Scientist: The target is CoA pyrophosphatase from a Deltaproteobacteria bacterium.

Target sequence: MAACERRNCLPKSLQRVNKTIPQALRDKLRKVLDRRPLRVIPQREDLARAAVLVPLCIKDGRCHVILIRRASNLPHHAGEISFPGGRVEPQDPSLEETALREACEEVGLDPRDVEVVGRLDEIVTRSRFLITPFVGVIPYPYPLRPDGQEATEVLLLPMEYFHVDRAKVEIWQEGERLERVYFYHCGPWTVWGATAKILKGLFEIVSCGRGP

Starting minibinder: NDDDLELIKFYFMGMFFALLLLKDDLDDEEFKEDIVEWFKENFKDFKEDHGLDVDISPEDFEEILEELIKVVEEGDGDEFSKKFEKIFKKYIR

Every structure and binding outcome here comes from computation rather than experiment.

The first candidate is F17Y, in the binder's first helix, where F17 rests against target C63, M159, F203 and V206. What happens?

Colleague: Predicted affinity rises sharply, and this becomes the baseline. Y17 keeps F203, adds S207 and G211, and hydrogen-bonds to target H163 and the P212 backbone. The binder also shifts, gaining a salt bridge from its D34 to target R16. Tyrosine offers a polar tip on an aromatic ring, but the gain could owe as much to the repositioning as to that hydroxyl.

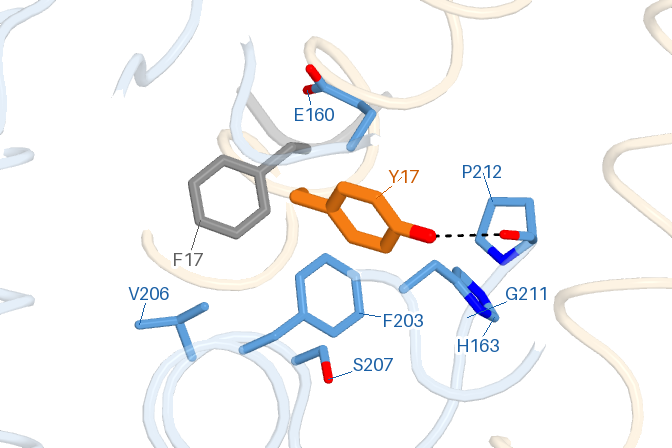
F17Y near target E160, H163, F203, V206, S207, G211 and P212, with the old side chain gray, the new one orange and target residues blue. The close-ups each come from a single predicted structure, whose polar contacts are dashed; the description keeps to bonds found in a majority of the models.

Scientist: What about D24R, further along that helix? Binder D24 only grazes target K28.

Colleague: It is predicted to bind much worse, so D24 stays. No reliable placement emerges, leaving the new contacts unknown. Putting a positive charge in place of a negative one beside a lysine may cause repulsion.

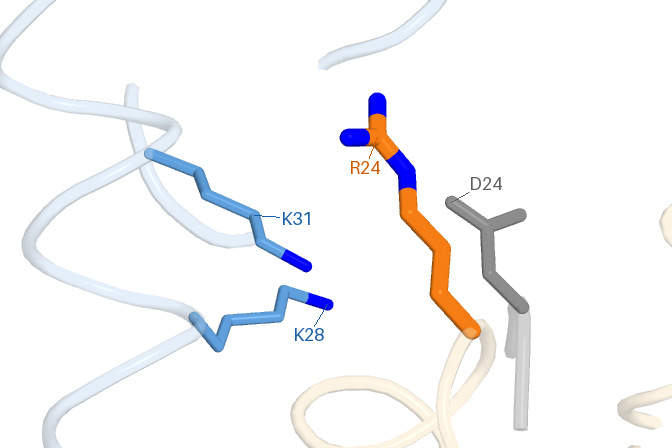
D24R with target K28 and K31.

Scientist: In the binder's second helix, F31 touches target I21 and A24. How does F31W fare?

Colleague: That is a large predicted loss, and F31 is kept. Again the binder's position is uncertain. Tryptophan's double ring may be too bulky to settle against this stretch of target helix.

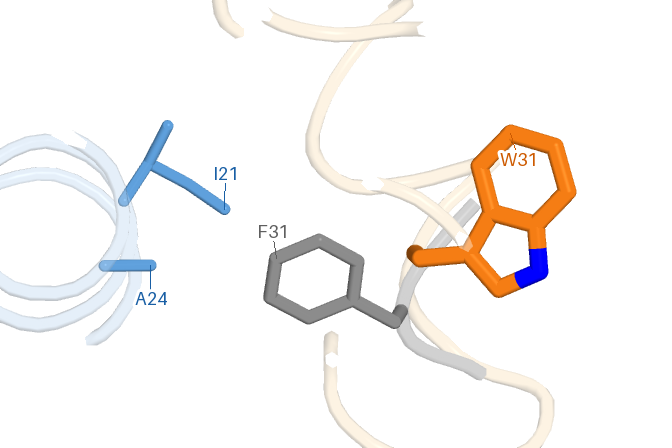
F31W laid onto the earlier design's pose, with target I21 and A24.

Scientist: And F46Y? Binder F46, also in the second helix, lies against target D60.

Colleague: Predicted binding is about the same, so the baseline stands. Y46 meets target R62 as the binder shifts, while binder Y11 loses its hydrogen bond to the D60 backbone. The exchanged contacts may roughly balance.

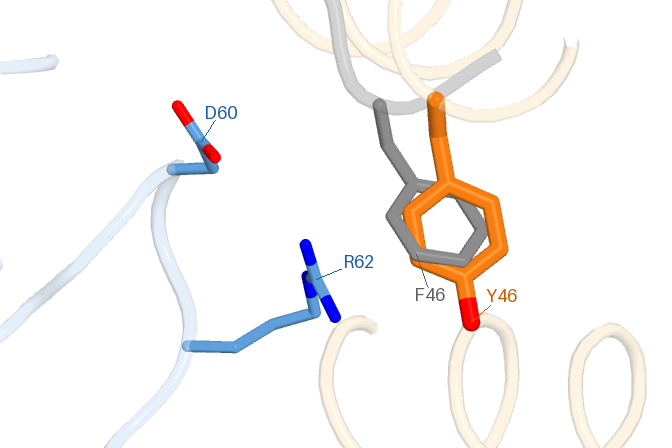
F46Y beside target D60 and R62.

Scientist: Next is W38Y, in the same helix. Binder W38 spans target V17, N18, I21, P22, L25, I58 and G61.

Colleague: This mutation is predicted to strengthen binding, making F17Y/W38Y the baseline. Y38 sits among target L14, V17, N18, D60 and G61, hydrogen-bonding to N18 and the G61 backbone. The pose adjusts, bringing binder A18 against target I21. A smaller ring with a hydroxyl probably suits this site, where hydrophobic side chains lie beside polar groups.

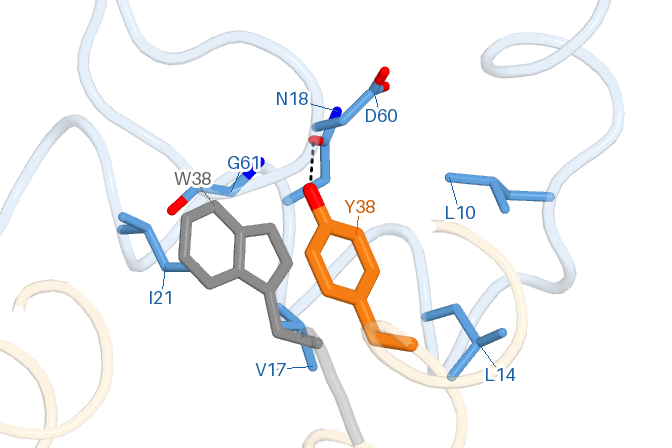
W38Y among target L10, L14, V17, N18, I21, D60 and G61.

Scientist: Take that A18, in the first helix and touching target I21. What does A18M do?

Colleague: It is expected to reduce affinity, so alanine remains. M18 reaches target L25, R62 and C63, but the binder moves and loses the salt bridge between its E6 and target R166. The longer side chain may find room only by displacing contacts elsewhere.

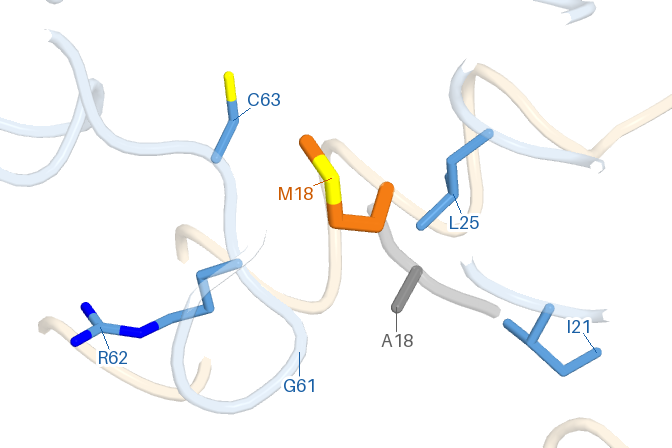
A18M with target I21, L25, G61, R62 and C63.

Scientist: Binder D45, in the second helix, has no consistent contact with the target. What about D45K?

Colleague: Predicted affinity holds level, and the baseline keeps D45. K45 touches target R6, but a peripheral contact between positively charged side chains probably offers little.

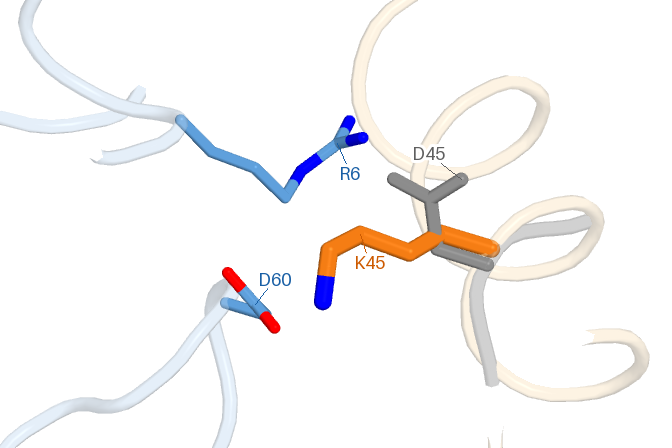
D45K with target R6 and D60.

Scientist: K23E reverses a charge in the first helix, where binder K23 has no lasting target partner. How does it do?

Colleague: It is predicted to weaken binding substantially and is dropped. E23 forms a salt bridge with target R210, yet binder E6 loses its bridge to R166, Y17 its hydrogen bond to P212, and A18 its contact with I21. Those losses may contribute, though the contacts don't readily explain so large a drop.

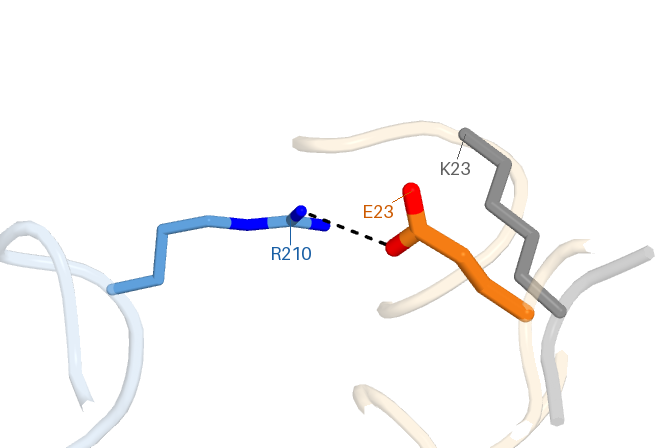
K23E with target R210.

Scientist: How about F31H? In the present baseline, binder F31 lies against target R16, V17 and T20.

Colleague: Predicted affinity falls, so phenylalanine stays. H31 retains only R16, and the salt bridge from binder D28 to that arginine disappears. Histidine's smaller, more polar ring probably covers the valine and threonine less well.

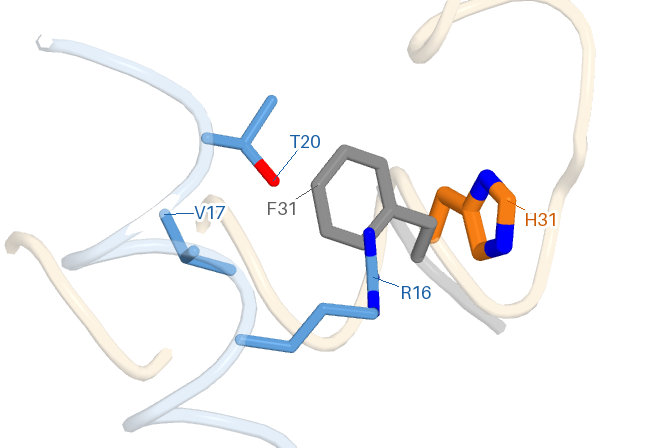
F31H against target R16, V17 and T20.

Scientist: Then Y17F, undoing the first mutation while keeping Y38. Binder Y17 now touches target F203 and P212 and hydrogen-bonds to the P212 backbone.

Colleague: There is little predicted change, and the baseline retains Y17. F17 contacts target L25 and V206 instead, which may compensate. The hydroxyl therefore looks dispensable with Y38 present, despite the large predicted gain from F17Y earlier. A mutation's value can depend on the rest of the design.

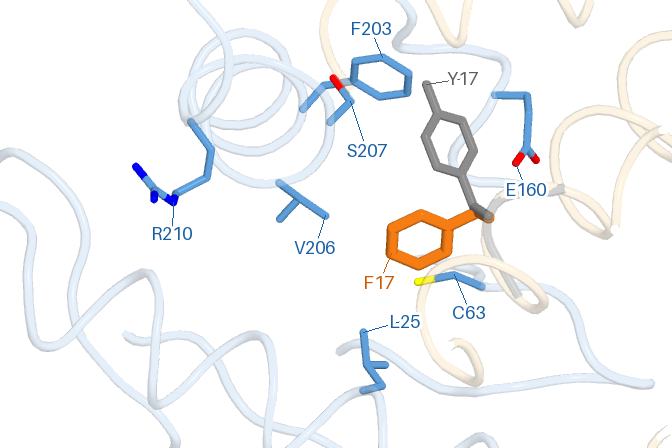
Y17F with target L25, C63, E160, F203, V206, S207 and R210.

Scientist: What of V36I? Binder V36 is in the second helix, without a regular target contact.

Colleague: The candidate is predicted to bind about as well, and V36 stays. Isoleucine makes no consistent contact either, so its extra carbon presumably adds nothing to the interface.

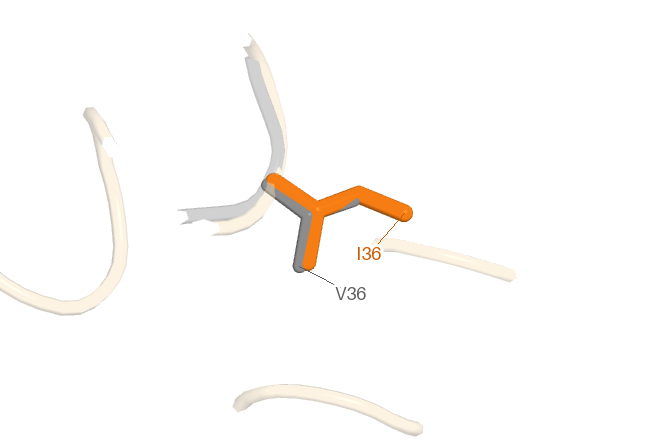
V36I, with no target residue near enough to be drawn.

Scientist: In the first helix, binder L21 nestles against target A24, L25 and K28. What happens with L21M?

Colleague: It gives a predicted loss, so leucine is kept. M21 holds L25 and K28 and extends to target L29, V206 and C208. The binder shifts, however, taking its A18 and L22 off target I21, and L22 off T20 too. Compact, branched leucine may preserve the neighboring fit better than flexible methionine.

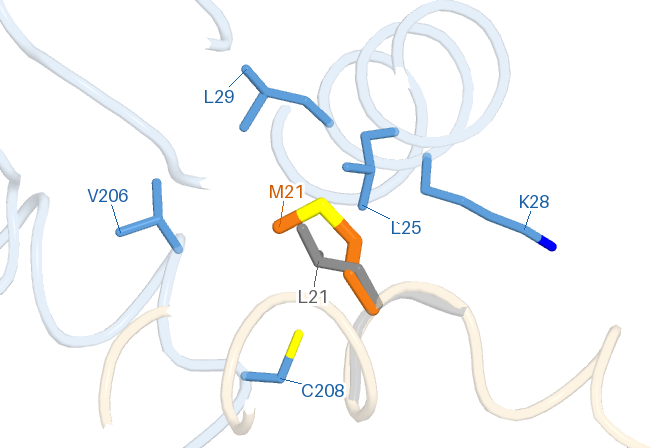
L21M with target L25, K28, L29, V206 and C208, the old binder laid onto the new pose.

Scientist: And D49E? Binder D49, in the second helix, has no stable partner on the target.

Colleague: Expected affinity is essentially unchanged, as is the baseline. The longer E49 forms a salt bridge with target K59, but such pairs often contribute little when exposed to water, which may apply here.

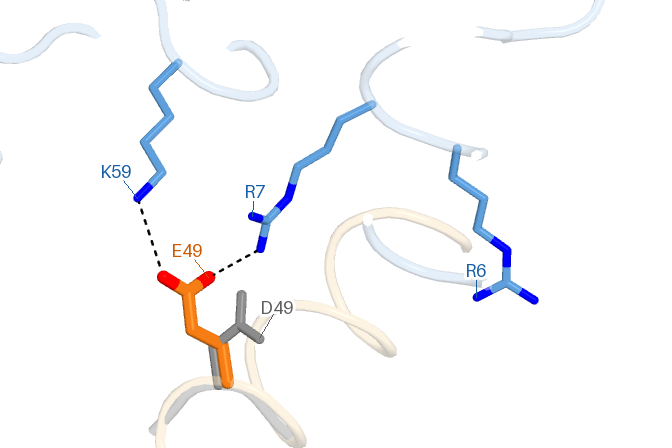
D49E with target R6, R7 and K59.

Scientist: What does F31L do to the binder ring that covers target R16, V17 and T20?

Colleague: It is predicted to bind worse and is set aside. L31 merely brushes V17, and binder N42 loses its hydrogen bond to the target D60 backbone. Together with tryptophan and histidine, this suggests the site prefers a flat, nonpolar ring of phenylalanine's size.

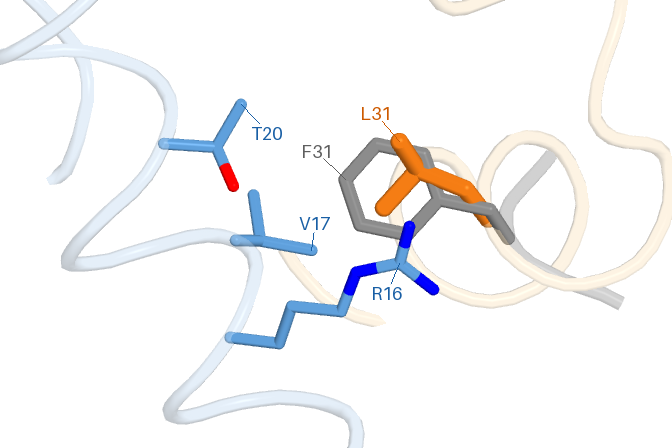
F31L near target R16, V17 and T20.

Scientist: Now D45E, lengthening the binder aspartate that has no persistent target contact?

Colleague: Predicted binding stays much the same, so D45 remains. E45 finds no regular partner either. Since lysine also makes little difference, this position seems indifferent to charge.

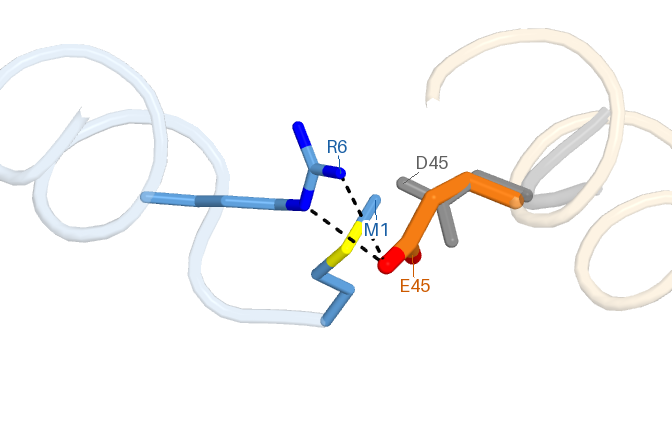
D45E with target M1 and R6.

Scientist: Which design is best overall?

Colleague: F17Y/W38Y, which is predicted to bind far better than the starting design, with a confidently modelled interface.

Its sequence is: NDDDLELIKFYFMGMFYALLLLKDDLDDEEFKEDIVEYFKENFKDFKEDHGLDVDISPEDFEEILEELIKVVEEGDGDEFSKKFEKIFKKYIR

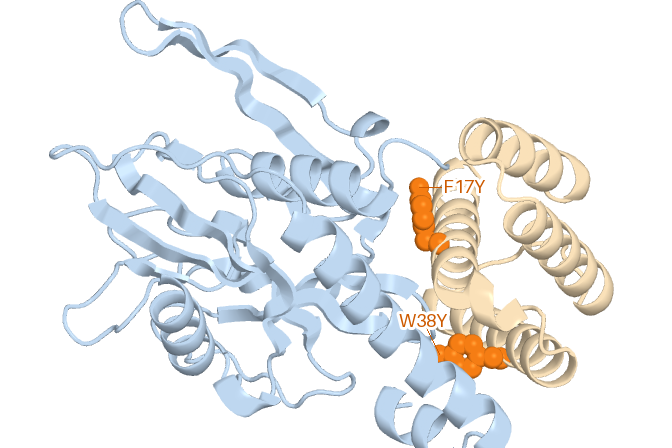
The whole final complex, with the target pale blue, the binder pale orange and the side chains that differ from the start as orange spheres.

Scientist: So what does this target want from a binder?

Colleague: The predictions favor a closely fitted, largely hydrophobic face on the binder's first two helices. On the first, F10 and M13 lie against the target around E160, and an aromatic ring at 17 sits by F203 and P212, with phenylalanine a comparable alternative once Y38 is present. Small A18 and branched L21 suit the target helix running through I21, A24, L25 and K28.

On the second, the predictions favor phenylalanine at 31, against target R16, V17 and T20, and tyrosine at 38, hydrogen-bonding to target N18 and the G61 backbone. Binder E6 and D28 pair with target R166 and R16, though neither is mutated here. Binder positions 36, 45 and 49 tolerate the substitutions tried, as does 46 before Y38 is introduced.

The changes to avoid are methionine at binder 18 or 21, tryptophan, histidine or leucine at 31, and the charge reversals K23E and D24R. Added contacts or a new salt bridge do not by themselves raise predicted affinity, so each mutation needs judging by its effect on the whole interface.